# Editing a minibinder helix against a bacterial NUDIX protein

The target is a bacterial NUDIX domain-containing protein. Its site combines proline-containing loops, strands that present leucine side chains, and positively charged arginines.

Target sequence: MTNGDLHRFIFCPRCGCELGSRSEGGRERPRCSECGFVQYLNPAPGAGVILVRGGAVCLVRRKFPPRQGLWSLPTGFMEWDETVEETAVRETLEETGLEVRLTGLYAVETGLLPPDQPVLVVFYRAEEAGGELCAGDDAAEAGFFPLDDLPGPIAFAAHRRVLSRLAQEILPDSDRDAKETNHDA

The starting minibinder, 77 residues long: DIAQEQYAKVEALQRSGFVNRRIRRKINVFYLRFNRYMGSAGESAKVRKKREYKVTLAFLEVEDAVYDRKVDGYDDN

The predicted pose of the binder on its target:
Amino acid sequence: MTNGDLHRFIFCPRCGCELGSRSEGGRERPRCSECGFVQYLNPAPGAGVILVRGGAVCLVRRKFPPRQGLWSLPTGFMEWDETVEETAVRETLEETGLEVRLTGLYAVETGLLPPDQPVLVVFYRAEEAGGELCAGDDAAEAGFFPLDDLPGPIAFAAHRRVLSRLAQEILPDSDRDAKETNHDA
Amino acid sequence: DIAQEQYAKVEALQRSGFVNRRIRRKINVFYLRFNRYMGSAGESAKVRKKREYKVTLAFLEVEDAVYDRKVDGYDDN
């Protein structure tokens, strides 16, 4: 159990008693000595979409911390009663106003939502099926942007990896070569 | 200026002493890109925007490394 984990998990959610720590299999976990509850420290699952219109990708501008004002793919956390596909479609509609149909798995990424939330995000390739582009309550802006002229920095490393892969698939080789020269590694 | 704010945060991080080897590598990249951006006053607006973008990306890498240290407890000073 790390120091960060100690500060987040103080009381048992089942019975209200203070959690202790117990080492099992080389890992420390918050544990309730009174009722036996164990706080497993799992990444939070989420889903998002790769939605392309005429060679431009759909991005949203973040409205709230962390990394407010930076851009991301449409994504969000799974609700307990959803499939991962339902999450991808719902979050896209909420953030962008667009109804989408998923056309295949694109990527699975692990990452960290700053400052302290490990995440697992499943990205689906998608096609528009309806709706009108309109930024939702959690997004300050939404739009389609050319992969060689993004509107600003992308907030999360997992999204940057996915977008880099997409750019290699979509952009002509000459544009990719020029971008590598201009974007110092 | 966003780049100047990021620079001040990196300076504060260094003063705090919360810098291991992994974080220092990210800070070094940040300073390289920041200095190139600060030296770009004679370049086109498009070039300056791209350099500012690269400064922000390097800053995000510094932040991610700090958060990873806090979460994982990794320390390789």

All structures and outcomes here are computed rather than measured, so even the most plausible effect on binding remains a prediction.

The binder lays its third helix across the site. At one end, its Y53, T56 and L57 gather around target P153, while its K54 reaches H183 and D184 in the target's tail. In the middle, binder L60 rests against target R67 and L70, binder E63 and D64 form salt bridges with R67, and binder E61 pairs with target R160. Farther along, binder Y67 and V71 cover target L112. Each design is compared with the baseline, the best design so far, which is initially this starting sequence.

## The acidic middle of the helix and its flanks

The first design combines Y53→Q + D64→S, and the modelled interface deteriorates sharply. In the baseline, Y53 lies against target G152, P153 and H183, and D64 pairs with target R67. The variant cannot be placed reliably on the target. It gives up an aromatic ring and a negative charge together, so neither edit can be blamed alone.

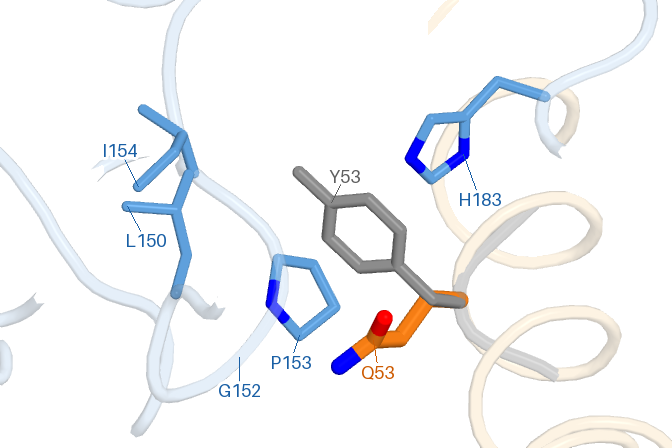
Y53→Q overlaid on the earlier pose near target G152, P153 and H183, with the old side chain gray, the new one orange and target residues blue. The close-ups each come from a single predicted structure, whose polar contacts are dashed; only those that persist from model to model count as bonds in the text.

E61→K is expected to reduce affinity. The glutamate's salt bridge with target R160 disappears, the lysine only grazes R160 and E180, and the binder shifts. Placing a positive charge beside an arginine probably turns attraction into repulsion.

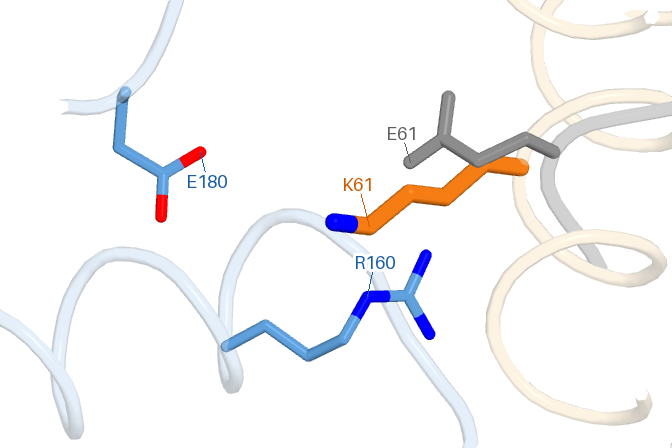
E61→K beside target R160 and E180.

With E61→D, the modelled interface is essentially unchanged. Aspartate is one methylene shorter but still bridges to target R160, and elsewhere binder V71 gains a backbone hydrogen bond to target N3. Either acid seems able to reach the arginine. The baseline keeps E61.

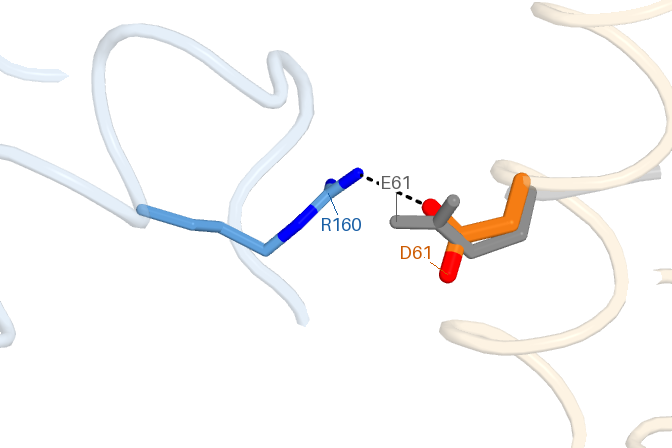
E61→D next to target R160.

D64→P + V71→E is expected to reduce affinity greatly. The edits remove the acid paired with target R67 and the valine resting on target L112, and no dependable pose emerges. Proline tends to break a helix, and glutamate is a poor partner for leucine, so either could be responsible.

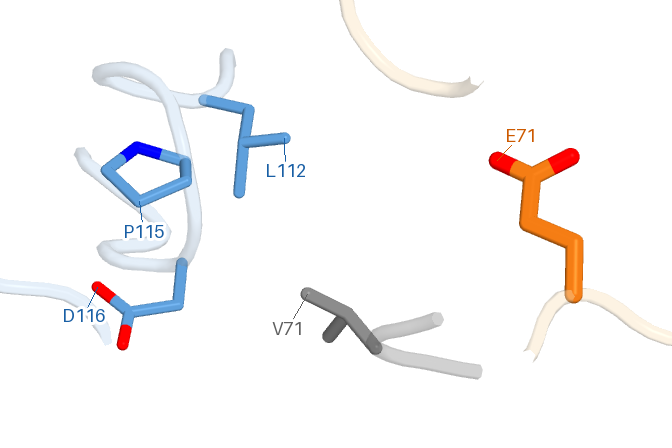
V71→E superimposed on the earlier pose, with target L112, P115 and D116.

The next design carries only D64→N, and the modelled interface deteriorates severely. Where aspartate bridges to target R67, asparagine leaves the binder without a well-defined position. The amide is nearly the same size as the acid and can still form hydrogen bonds, which suggests that the negative charge itself matters here.

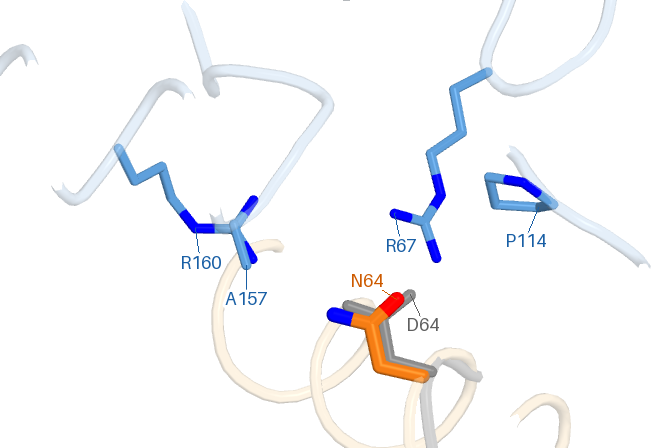
D64→N laid onto the earlier pose among target R67, P114, A157 and R160.

Y67→D is expected to reduce affinity. The tyrosine covers target L112, P114 and P115, whereas the aspartate variant has no trustworthy placement. Leucine and proline offer a nonpolar surface that suits an aromatic ring, and a short, charged side chain probably covers it poorly.

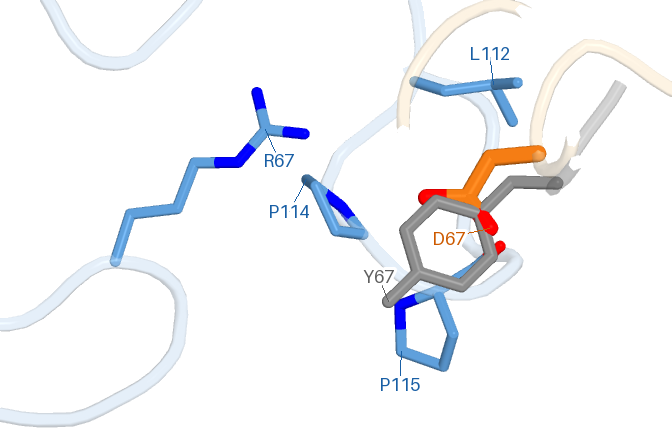
Y67→D facing target L112, P114 and P115.

With E61→R, the modelled interface deteriorates. The acid that pairs with target R160 is gone, and the pose is too uncertain to assign the arginine any contacts. As with lysine, a positive charge here seems unfavorable in the starting sequence.

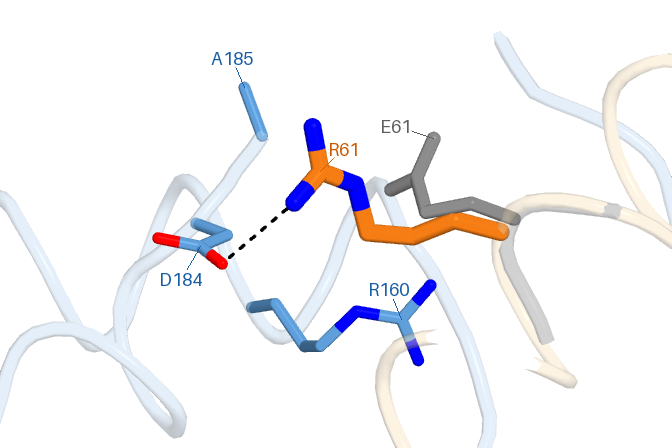
E61→R with target R160, D184 and A185.

## The surfaces around target P153 and P115

Y53→N + Y67→D leaves predicted affinity about where it was. N53 keeps the contact with target P153 but gives up G152 and H183, while D67 touches target L112 and P115 but not P114. Since Y67→D alone is unfavorable, the asparagine appears to offset its cost. The starting sequence remains the baseline.

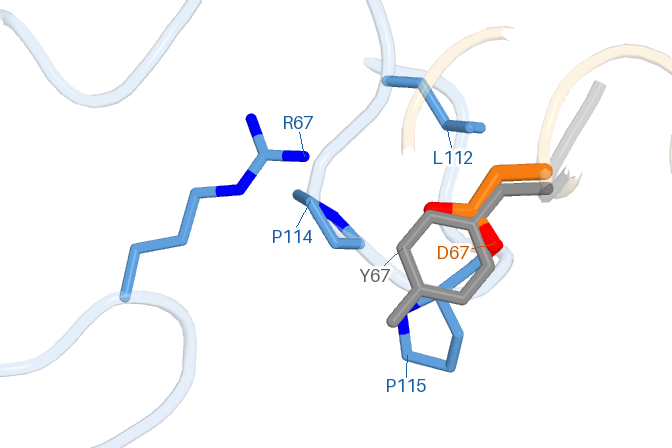
Y67→D in the paired design, near target L112, P114 and P115.

Y53→N alone is expected to enhance affinity greatly, and it becomes the baseline. Of the tyrosine's target partners, G152, P153 and H183, asparagine retains only P153, so the contacts at this position do not explain the gain. A smaller side chain may let the helix seat better. In keeping with that idea, binder L60 now also reaches target A155, and binder D64 pairs with target R160 as well as R67.

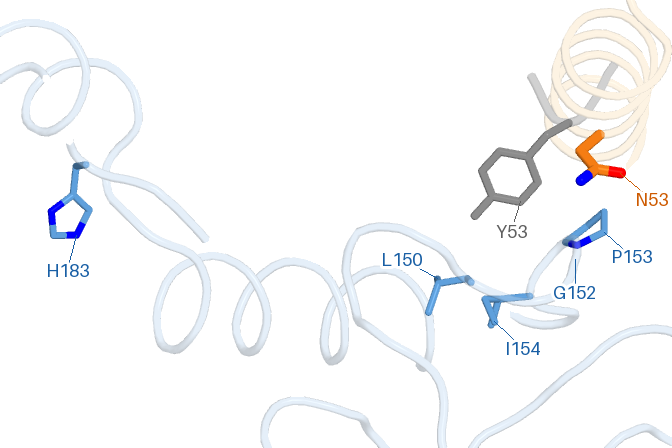
Y53→N beside target G152, P153 and H183.

When N53→W is made on this baseline, the modelled interface deteriorates. Tryptophan spreads beyond target P153 onto L150, P151 and G152, yet the broader contact brings no benefit. Both tyrosine and tryptophan fare worse than asparagine, suggesting that a bulky ring against this loop compromises the overall fit.

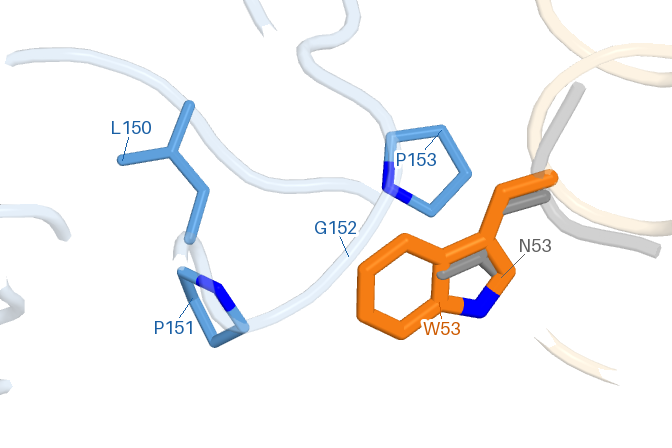
N53→W along target L150, P151, G152 and P153.

## The centre of the site, around target R67 and L70

L60→Q is expected to reduce affinity substantially. Leucine nestles among target R67, L70 and A155, and with glutamine there is no convincing pose. A polar amide in this spot would probably have to shed water without finding good hydrogen-bond partners in return.

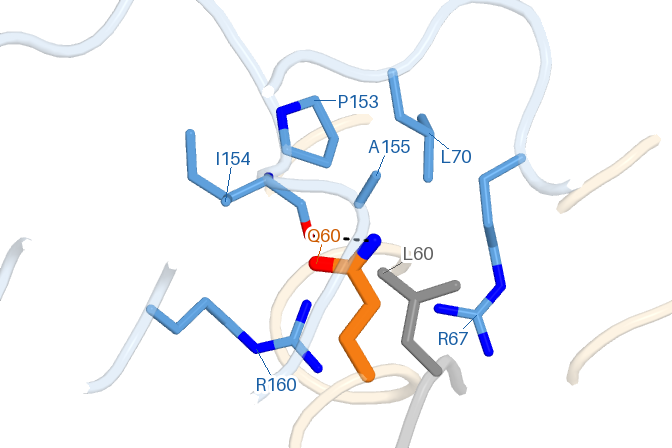
L60→Q among target R67, L70 and A155.

With D64→E + D72→G, the modelled interface deteriorates markedly. E64 still bridges to target R67 and R160, while G72 loses the aspartate's faint contact with target T2. The binder shifts, separating its L57 from target R160, its Y67 from P114 and its V71 from D116. The longer acid may displace the helix, or glycine may loosen it. Either way, keeping the salt bridges is not enough to preserve the fit.

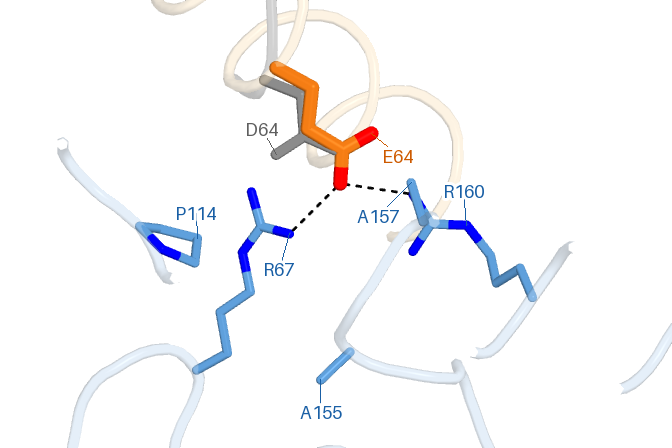
D64→E with target R67, R160 and neighbouring residues.

E63→D + D64→A is expected to reduce affinity by a wide margin. In the baseline, E63 pairs with target R67 and D64 with R67 and R160, but the variant's placement is unresolved. The earlier D64→N result makes the lost charge at 64 the likelier cause, although shortening E63 may contribute.

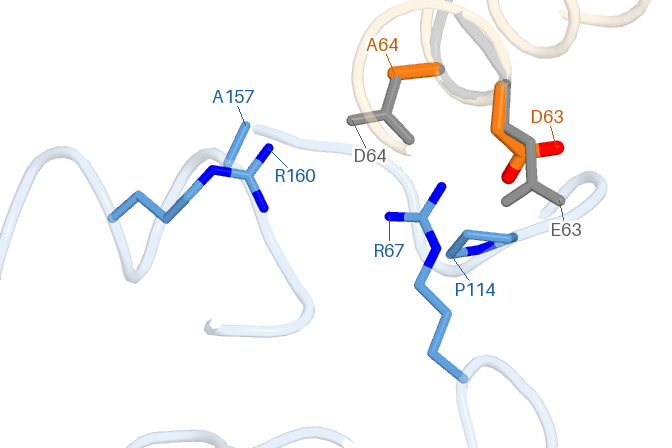
E63→D + D64→A overlaid on the earlier pose near target R67 and R160.

For L60→T + K70→H, the modelled interface deteriorates. T60 still touches target R67 and adds a backbone hydrogen bond to it, but loses the leucine's contacts with L70 and A155. Binder H70 gives up the lysine's light touch on target T2. The pose moves, and binder R69 replaces V71 against target D116. Poorer nonpolar coverage at 60 is a reasonable explanation, though the edits are not tested separately.

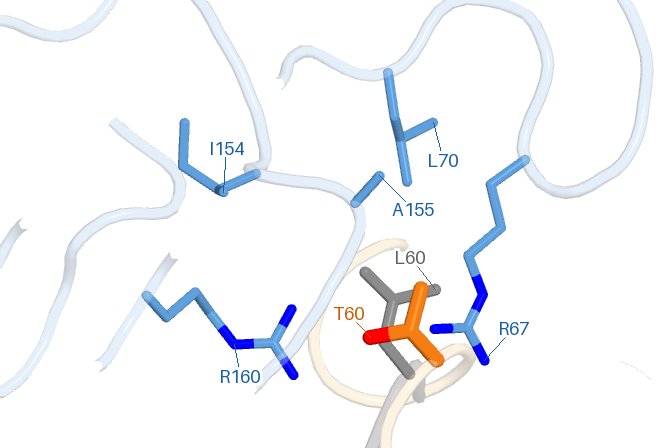
L60→T near target R67, L70 and A155.

N53→M + L60→Y is expected to reduce affinity sharply. The edits replace the asparagine on target P153 and the leucine among R67, L70 and A155, and the new contacts cannot be read with confidence. Tyrosine may be too large for the leucine's space, and methionine may forfeit the advantage of asparagine.

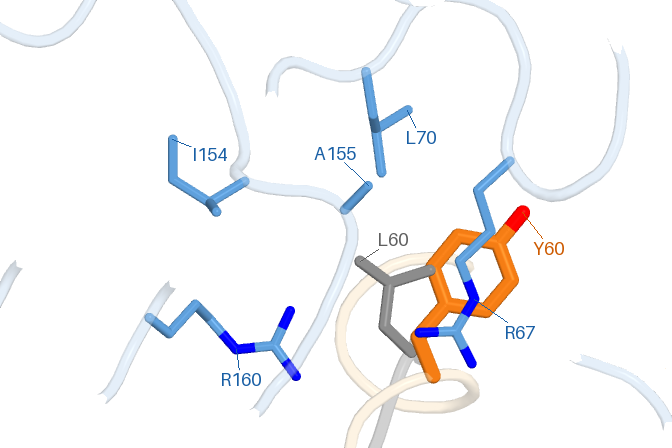
L60→Y with target R67, L70, I154 and A155.

## The strand around target L112

With D68→E, the modelled interface improves, and the edit joins N53 in the baseline. Both aspartate and glutamate merely brush target L112, so the local contacts offer no clear reason. The pose does shift, and glutamate's greater preference for helices may play a part.

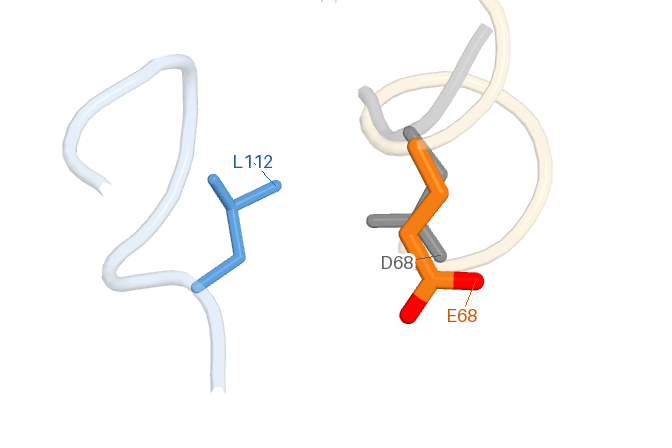
D68→E beside target L112.

D72→W + Y74→T is expected to enhance affinity, and both edits are carried forward. D72 only skims target T2, whereas W72 lies across T110, G111 and L112. In the loop after the binder's helix, T74 gives up the tyrosine's contact with target N3. Binder T56 also loses contact with target L70, as does binder L60 with A155. A broad indole ring suits a strand where glycine leaves the backbone accessible beside a leucine, but its contribution cannot be separated from that of T74.

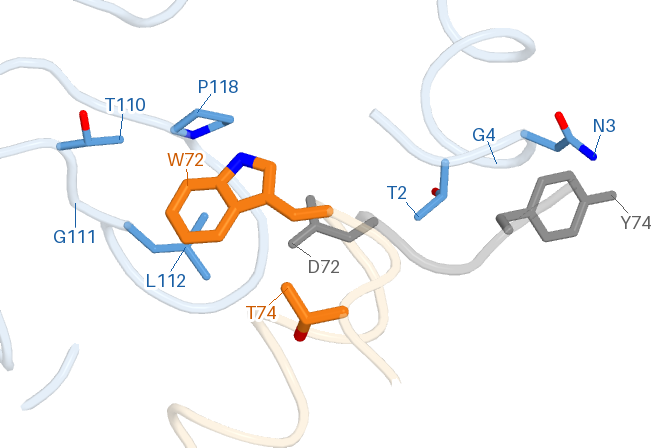
D72→W + Y74→T with target T2, N3, T110, G111 and L112.

## Target R160 and the nearby tail

On this baseline, E61→R leaves the modelled interface about as good as before, and E61 stays. The salt bridge with target R160 is lost, but the arginine rests against the target's tail, pairing with E180 and D184 and hydrogen bonding to the backbone of T181. Binder T56 also regains target L70. These contacts may compensate for the loss. The same edit is unfavorable in the starting sequence, so its effect appears to depend on the rest of the binder.

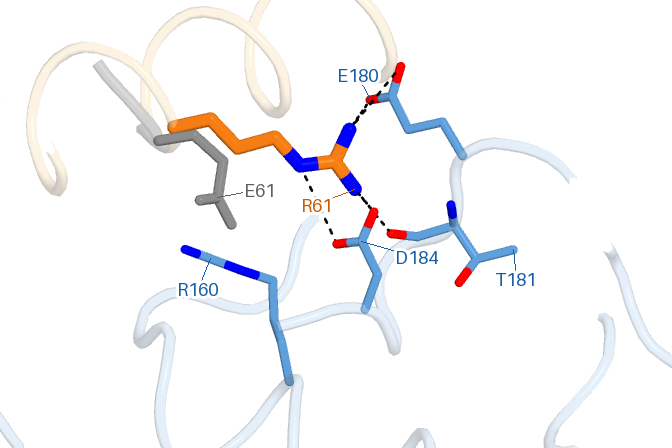
E61→R with target R160, E180, T181 and D184.

## The interface as a whole

The best design carries Y53→N + D68→E + D72→W + Y74→T. Its interface is modelled with confidence, and its predicted affinity is far better than that of the start.

Its sequence: DIAQEQYAKVEALQRSGFVNRRIRRKINVFYLRFNRYMGSAGESAKVRKKRENKVTLAFLEVEDAVYERKVWGTDDN

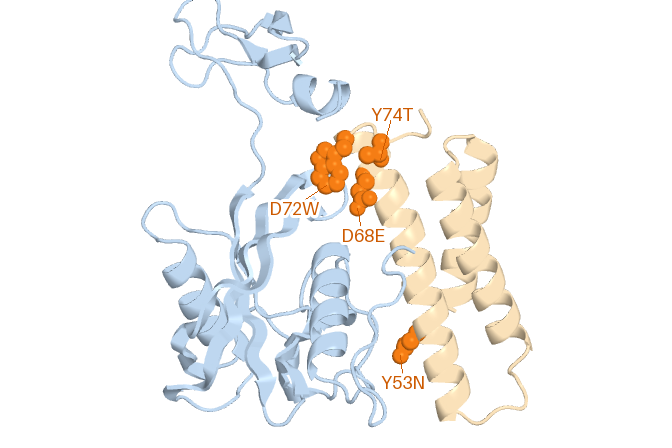
The whole final complex, with the target pale blue, the binder pale orange and side chains that differ from the start shown as orange spheres.

The predictions favor a helix with an acidic middle and nonpolar contacts along its length. At the centre, they prefer aspartate at binder position 64, paired with target R67 and R160, and leucine at 60, against target R67 and L70. Every design that replaces either fares worse, and a neutral amide at either position is enough for a large predicted loss. Binder E63 adds a salt bridge to R67. Position 61 is more forgiving: either acid pairs with target R160, while a positive residue breaks even only where it pairs with the target's acidic tail.

Around target P153, the predictions favor a compact asparagine at binder position 53, alongside T56 and L57. Around target L112, they favor binder Y67 and V71, glutamate at 68, and W72 together with T74. They argue against bulky rings at 53, polar replacements at 60, loss of the charge at 64 and a short acid in place of the ring at 67.